Mutating a minibinder against a DsbD N-terminal domain protein

The target is a thiol:disulfide interchange protein DsbD N-terminal domain-containing protein from Betaproteobacteria.

Target sequence: MKTQRRAFLHSVAAACLAAFCVSVQAEPDLLQPDEAFRVSARRVDARVVELEYIIAPGYHLYRDRFSFKTDNPAVTVAGVELPPPLEKFDKAMGQNMRYYTERVAVRVRLAGGNQAVKLVATAQGCAAIVGVCYAPITKAFSVPAMGGRQG

Starting binder sequence: QEEIESDEELFEYLREVAREAPEEDRENIEELIEFLEKHPELPSLYSRLRRYVYLYRKNKGTPRGEQYLYIIQQLFFGEYREVKRRQ

Folding the sequences together gives this model.
């Protein structure tokens, strides 16, 4: 009775320890671009769309590789406002690069009035944790007019 | 999951990538092959290329595969610049 209980407890403890498998990968897989650099867009007033990029840990998004356009020639990009970046020599790019981590909010000023548009945003970044960069990533966003009224 | 285990296999698959790629990428991969033939002393480049060429082949015809093809070329240009800087 007592000896069986002690053996049972040791067996349970051993089974619990065996359940703690060490799952160590030699090198992590790259995140898909949409996972590494998640982005959403919202119109913040009649002429401004804000894009928020959420940047995965260990990833960098380049300040100077943003570009924006619309699907409507009458609605043009009049300006882009970016917060102050970090700067560092980037071995993969072979030069100093201005970049963001964690998150960045980009404000795009549109000319051509308060129209519904498709905003096309291009950005580029790197998996700094493995030292490789993605090709430029382009996404389109349907942006409604602010305070829509029946025409 | 069948990673590329030898440099001979890597060259075989790089030649396959060159035959299949669009013209611009093909020229870059052909230059990479020539560069590797002149520089057998770069074990880290060979190791990384074995990984990304394998991942490219596994993902051909998809956006993920296009990213790996871009990375292969990036590793080449990065190492080419580093070798040139040392000279």
């Amino acid at each position: 009775m007592k000896t069986q209980r002690r053996a049972f407890l040791h067996s349970v403890a051993a089974a619990c320890l065996a359940a703690f498998c060490v799952s160590v990968q030699a090198e992590p897989d790259l995140l898909q671009p949409d996972e590494a650099f998640r982005v959403s867009a919202r119109r913040v007033d009649a002429r401004v769309v804000e894009l928020e990029y959420i940047i995965a840990p260990g990833y960098h998004l380049y300040r100077d590789r943003f570009s924006f356009k619309t699907d409507n020639p009458a609605v043009t990009v009049a300006g882009v406002e970016l917060p102050p970046p970090l700067e560092k020599f980037d071995k993969a790019m072979g030069q100093n690069m201005r970049y963001y981590t964690e998150r960045v909010a980009v404000r795009v000023r549109l000319a051509g009035g308060n129209q519904a548009v498709k905003l096309v945003a291009t950005a580029q970044g790197c998996a700094a944790i493995v030292g490789v960069c993605y090709a430029p990533i382009t996404k389109a966003f349907s942006v409604p007019a602010m305070g829509g009224r029946q025409g | 999951q069948e990673e590329i285990e030898s440099d001979e296999e890597l060259f075989e698959y790089l030649r396959e990538v060159a035959r299949e790629a669009p013209e611009e990428d093909r020229e870059n991969i052909e230059e990479l092959i020539e560069f590797l033939e002149k520089h057998p002393e770069l074990p880290s480049l060979y190791s990384r290329l074995r990984r990304y060429v394998y991942l490219y082949r596994k993902n051909k015809g998809t956006p993920r595969g296009e990213q790996y093809l871009y990375i292969i070329q990036q590793l080449f240009f990065g190492e080419y610049r580093e070798v040139k800087r040392r000279q």

All structures and binding effects described here are computed, and none has been measured.

1. What does R51Y/Y70S do to the starting binder? R51, on helix 3, lies against target E27 and forms a salt bridge with D29. Binder Y70, on helix 4, hydrogen-bonds to target Q124 and rests on C133, Y134 and A135. Prediction: Computed binding goes down sharply, and the starting design remains the current lead. The candidate cannot be placed reliably on the target. Losing a charge pair and a broad aromatic contact together is a plausible cause.

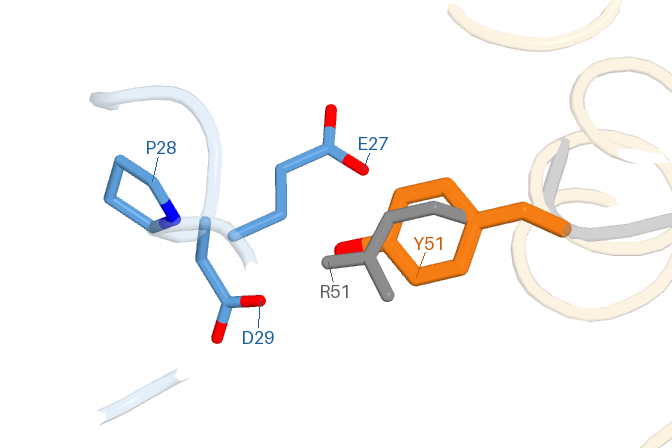
R51Y overlaid on the earlier pose near target E27 and D29, with the old side chain gray, the new one orange and target residues blue. These views use one predicted model apiece and draw its polar contacts as dashes; only those that persist from model to model count as bonds in the text.

2. How does Y52R/Q67Y fare? Y52 touches target L30, while binder Q67 meets target P33, Y134 and A135 and hydrogen-bonds to the A135 backbone. Prediction: This is a much poorer predicted binder, with no dependable pose. Arginine may be a poor partner for the nonpolar leucine, and tyrosine may be too bulky to preserve the backbone bond.

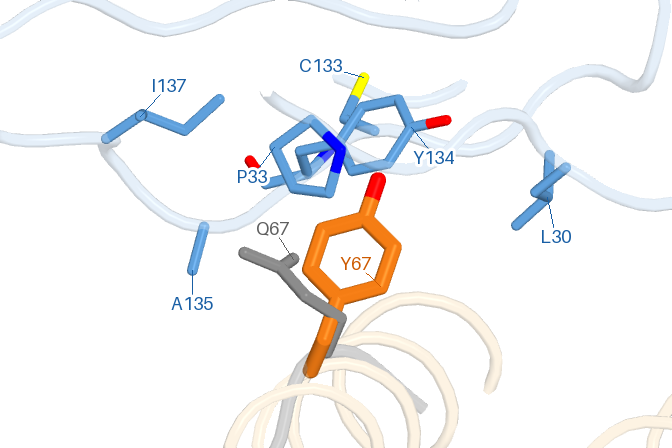
Q67Y overlaid on the earlier pose beside target P33, Y134 and A135.

3. What happens with Q67Y/I71F/I72A? Q67 bonds to the target's A135 backbone, I71 sits against target V132, and binder I72 has no lasting target contact. Prediction: The set is predicted to weaken binding greatly. No clear binding arrangement emerges, perhaps because two added rings crowd helix 4 where it meets the target strand.

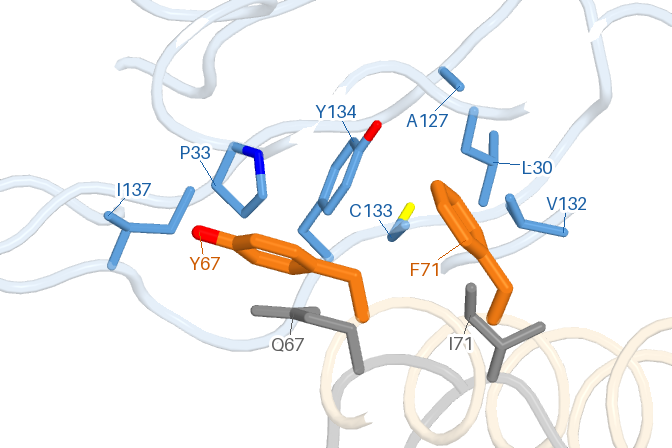
Q67Y/I71F overlaid on the earlier pose near target P33, V132 and Y134.

4. What is the effect of R48E/R64K? R48 hydrogen-bonds to the backbone of target V130, and R64 leans on target Q32. Prediction: Computed binding falls steeply, and the new contacts are uncertain. Glutamate cannot donate a hydrogen bond as arginine does, and it puts negative charge near target E27. That makes it the likelier cause, though the mutations are not tested separately.

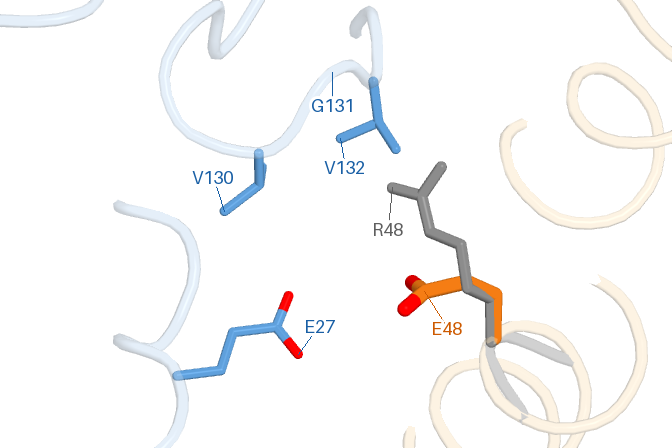
R48E overlaid on the earlier pose near target E27 and V130.

5. What if two side chains are shortened, as in R64S/Q67N? R64 contacts target Q32, and Q67 contacts target P33, Y134 and A135. Prediction: The candidate is a far better predicted binder and becomes the current lead, carrying both mutations forward. S64 only grazes target Q32 and P33. N67 still rests on target P33 and Y134 and keeps the A135 backbone bond. Added contacts do not explain the gain, but shorter side chains may let the helix settle more easily, with less flexibility to lose on binding.

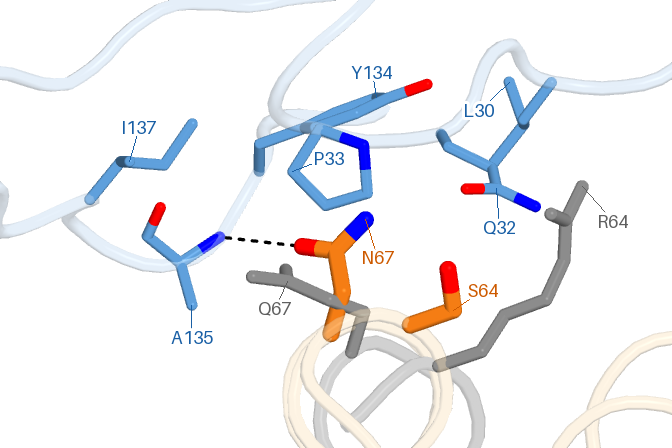
R64S/Q67N with target Q32, P33, Y134 and A135.

6. How does the current lead respond to S6T/R51H/Q74F? Binder S6 is a loop residue without a steady target partner. R51 bonds to the target's E27 backbone and pairs with D29, while Q74 lies on target V132 and C133 and bonds to the C133 backbone. Prediction: Computed binding goes far down, leaving no trustworthy pose. Histidine is shorter than arginine and mostly neutral, so it probably gives up the salt bridge, but the other mutations may contribute.

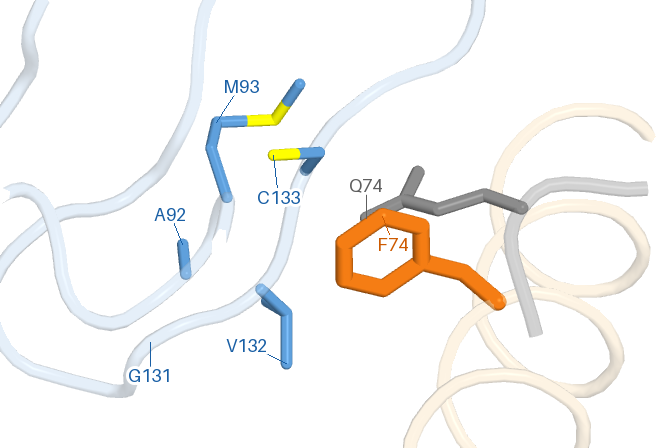
Q74F with target A92, V132 and C133.

7. What follows from Y52F/N67T/Y70E? Y52 hydrogen-bonds to target E27 and touches L30, and N67 bonds to the target's A135 backbone. Y70 bonds to target Q124 and covers C133 through P136. Prediction: Together they are predicted to weaken binding severely, and the candidate's placement is unresolved. Each mutation puts a hydrogen bond at risk, and glutamate is unlikely to replace the packing of a tyrosine ring.

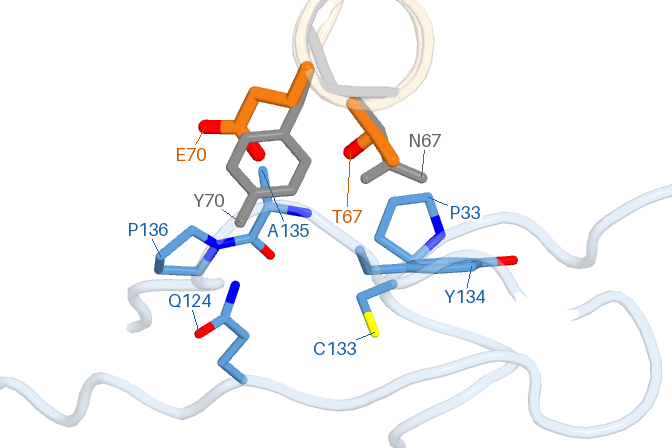
N67T/Y70E overlaid on the earlier pose near target Q124, Y134 and A135.

8. Where does K38E/Q74F leave binding? Binder K38, on helix 2, has no regular contact with the target. Q74 touches target V132 and bonds to the C133 backbone. Prediction: Computed binding is essentially unchanged, so neither mutation is kept. E38 also finds no partner. F74 loses the hydrogen bond but lies against target A92, V132 and C133, which suggests a roughly even trade of polar bonding for nonpolar contact.

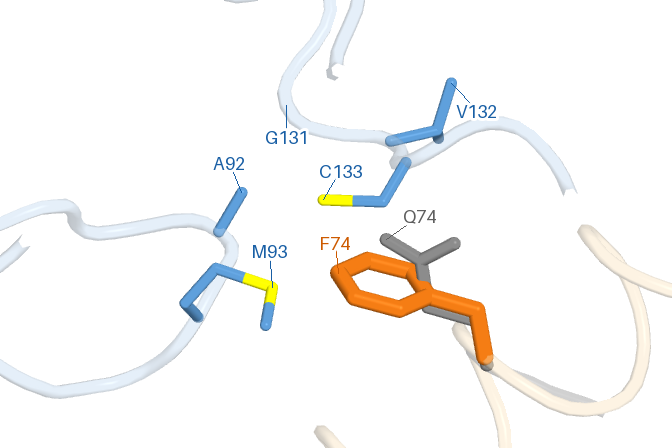
Q74F beside target A92, M93, V132 and C133.

9. What about E3P/L55K/Q74F? Neither E3 nor L55 of the binder consistently touches the target, and Q74 meets target V132 and C133. Prediction: The candidate is about as good a predicted binder as the current lead, which stays. K55 forms a salt bridge with target D29, R51 gains one with target E27, and F74 again reaches target A92. Binder P3 makes no steady contact. The contacts alone do not explain why the extra charge pairs bring no net benefit.

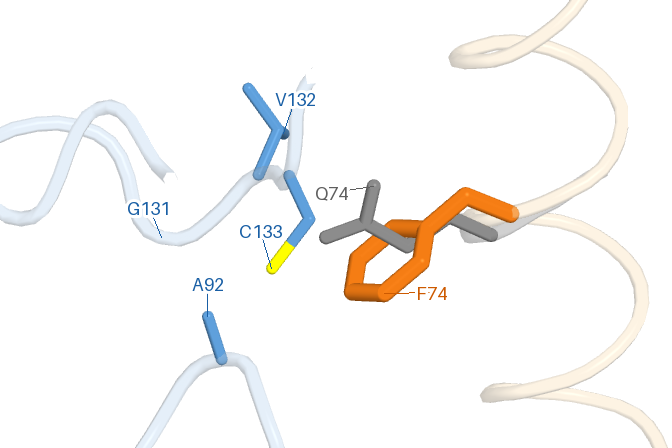
Q74F among target A92, G131, V132 and C133.

10. What does R51A/Y52F change? R51 engages the target's E27 backbone and D29, and Y52 bonds to target E27 while touching L30. Prediction: Computed binding drops a long way. A51 merely brushes target Q25 and E27, and F52 rests on target E27, L30 and V132. The binder shifts, so that S64 gains a hydrogen bond to target Q32 but Q74 loses hold of target V132 and C133. The polar contacts of helix 3 therefore seem to help position helix 4 as well.

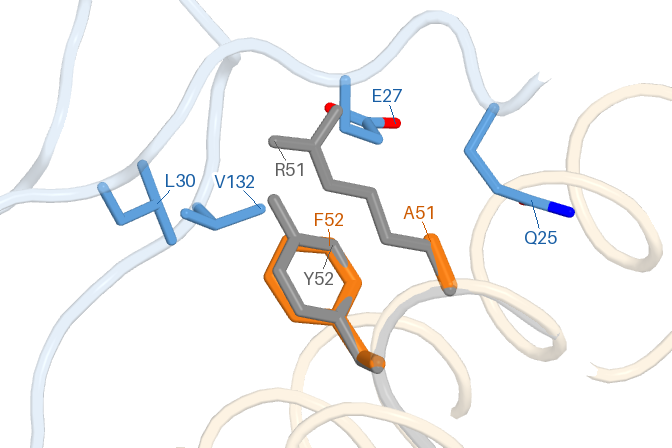
R51A/Y52F near target Q25, E27, L30 and V132, with the old binder overlaid on the new pose.

11. How does Y46H/Q74F compare with the current lead? Binder Y46, on helix 3, has no persistent target contact, while Q74 sits on target V132 and C133. Prediction: It is a far poorer predicted binder and has no reliable pose. Since Q74F is tolerated in candidates 8 and 9, suspicion falls on Y46H. The tyrosine may support the binder's own fold, which interface contacts cannot show.

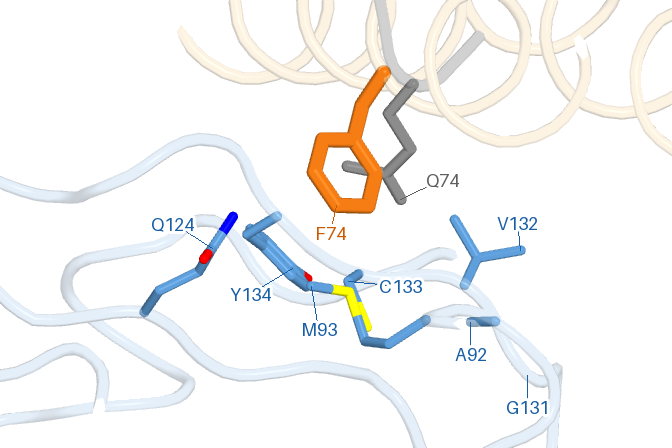
Q74F with target A92, Q124, V132 and C133.

12. What comes of R51N/Y52R/Q74W? R51 and Y52 hold target E27, D29 and L30 between them, and Q74 bonds to the target's C133 backbone. Prediction: These mutations are predicted to weaken binding substantially, and no convincing complex forms in the model. Asparagine cannot make the salt bridge, arginine removes an aromatic contact, and tryptophan may be too large where phenylalanine fits. Any of these could matter.

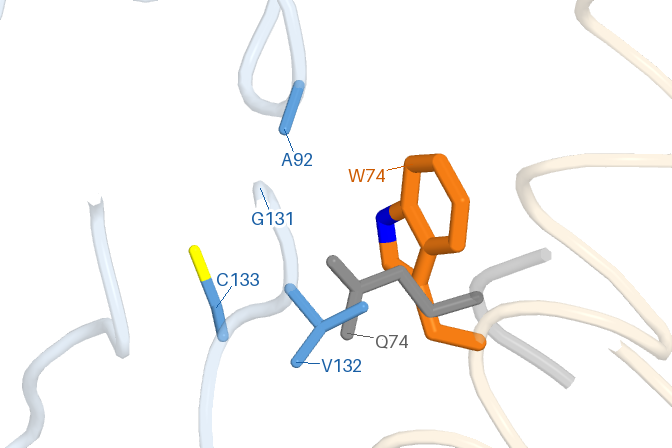
Q74W overlaid on the earlier pose near target A92, V132 and C133.

13. How does R48A/N67Y/Y70F turn out? R48 forms a salt bridge with target E27 and bonds to the V130 backbone. N67 bonds to the target's A135 backbone, and Y70 to target Q124. Prediction: Computed binding goes down heavily, with no settled pose to inspect. The groups that make these bonds are all removed or replaced, which probably leaves too little to fix the binder's orientation.

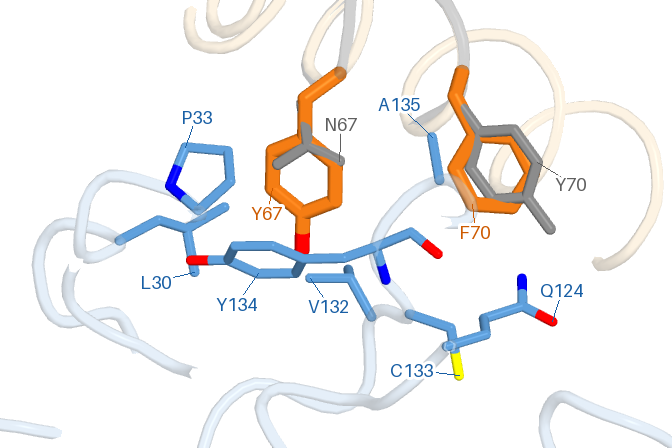
N67Y/Y70F overlaid on the earlier pose near target P33, Q124 and A135.

14. What if the same positions take R48L/N67V/Y70W? R48 links target E27 and V130, N67 meets target P33, Y134 and A135, and Y70 spans target Q124 and C133 through P136. Prediction: The result is a much poorer predicted binder that sits differently on the target. L48 has no steady contact, V67 touches target L30, Q32 and Y134, and W70 lies on target P33, Y134, A135 and I137. Nonpolar packing apparently cannot stand in for the directional bonds lost here.

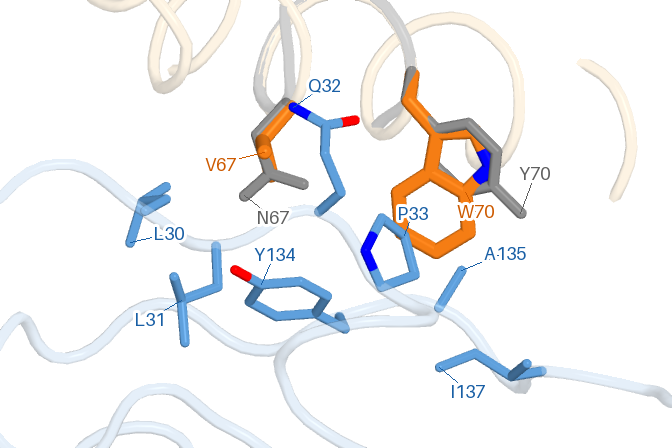
N67V/Y70W near target L30, P33, Y134 and I137, with the old binder overlaid on the new pose.

15. What is the outcome of R51P/Y52I/I71V? R51 pairs with target D29, Y52 contacts target E27 and L30, and I71 rests on target V132. Prediction: Computed binding declines greatly, and the binder's position is uncertain. Proline may distort helix 3 as well as removing a charge. Isoleucine lacks the tyrosine hydroxyl, and valine offers less surface to the target strand.

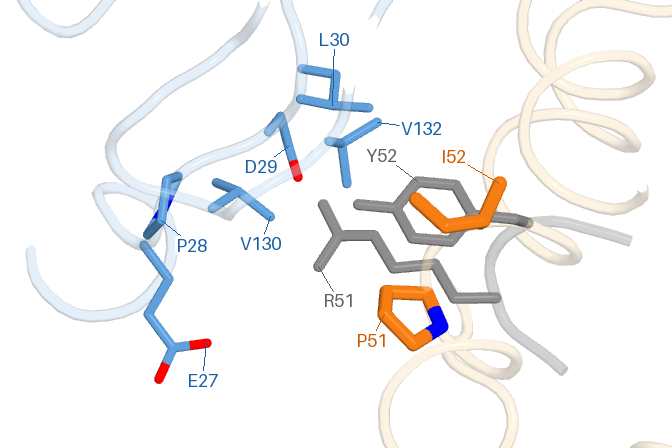
R51P/Y52I with target E27, D29 and L30.

16. What does N67V/Y70W do with binder R48 left in place? N67 bonds to the target's A135 backbone and Y70 to target Q124, and both touch target Y134. Prediction: The pair is predicted to weaken binding drastically, and its contacts cannot be assigned with confidence. The R48L of candidate 14 is thus not needed for a large loss. Valine has no side-chain hydrogen bond to offer, and tryptophan probably cannot reproduce the geometry of tyrosine's.

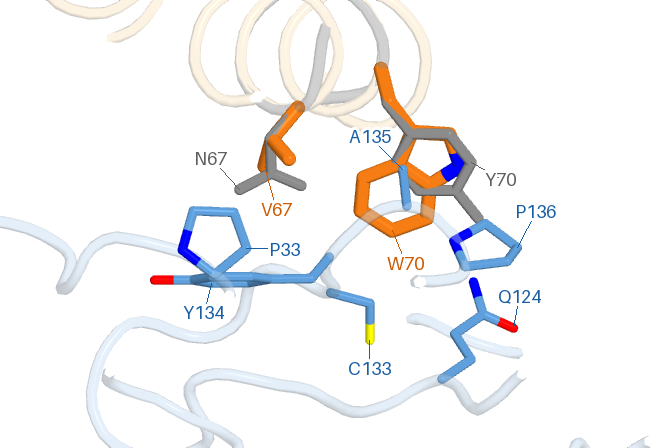
N67V/Y70W overlaid on the earlier pose near target Q124, Y134 and A135.

17. How does L55K/Q74F/G78K fare? Binder L55 and G78 have no steady target partners, and Q74 touches target V132 and bonds to the C133 backbone. Prediction: Computed binding goes up, and the candidate becomes the current lead with all three mutations. K55 pairs with target D29, and F74 lies on target A92, V132 and C133. K78 hydrogen-bonds to the backbones of target K91 and G131, and binder L75 now meets target V132. Comparison with candidate 9 suggests that the long lysine at 78 helps by extending the interface, although that candidate also carries E3P, so G78K is not strictly isolated.

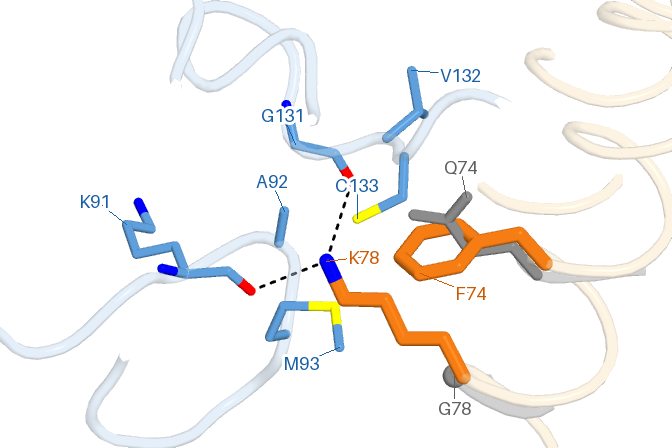
Q74F/G78K with target K91, A92, G131 and V132.

18. What happens with R48A/R51W? R48 pairs with target E27 and bonds to the V130 backbone, while R51 holds target E27 and D29. Prediction: This is a far poorer predicted binder, and the current lead stands. The binder shifts, leaving A48 only faintly touching target A135. W51 lies on target M93, Y134 and A135 and bonds to the C133 backbone. K55 loses target D29, and I71 and L75 both lose target V132. The arginines likely anchor helix 3 at the target's acidic loop and keep the other contacts aligned.

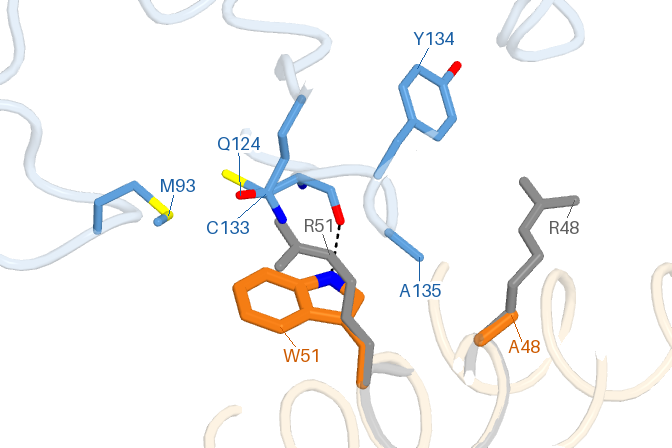
R48A/R51W near target M93, C133, Y134 and A135, with the old binder overlaid on the new pose.

The best design overall is candidate 17, which carries L55K/R64S/Q67N/Q74F/G78K. It is a far better predicted binder than the start, and its interface is modelled with confidence.

Final binder sequence: QEEIESDEELFEYLREVAREAPEEDRENIEELIEFLEKHPELPSLYSRLRRYVYKYRKNKGTPSGENYLYIIQFLFFKEYREVKRRQ

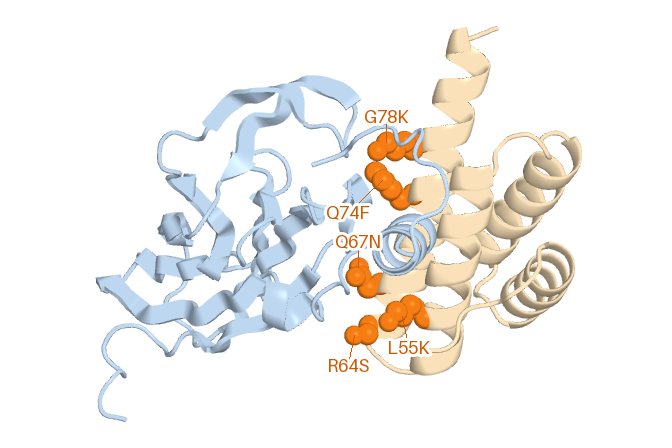
The whole final complex, with the target pale blue, the binder pale orange and side chains that differ from the start as orange spheres.

What does this target want from a binder? On helix 3, the predictions favor long, positive side chains facing the target loop that holds E27 and D29. Binder R48, R51 and K55 supply them, with R48 also bonding to the target's V130 backbone. Y52 adds a hydrogen bond to target E27 and a ring against L30.

On helix 4, they favor a small S64 together with a short, polar N67 that bonds to the target's A135 backbone. Y70 bonds to target Q124 while covering C133 through P136, and the nonpolar I71, F74 and L75 gather around target V132, although glutamine appears to serve about as well at 74. K78 reaches the backbones of target K91 and G131.

The predictions disfavor combinations that remove the helix 3 arginines, replace Y52 or Y70, or put an aromatic or beta-branched residue at binder position 67. Even a binder residue without steady target contact, such as Y46, may be risky to change. Because every candidate carries several mutations, these preferences are firmer for groups of positions than for any single one.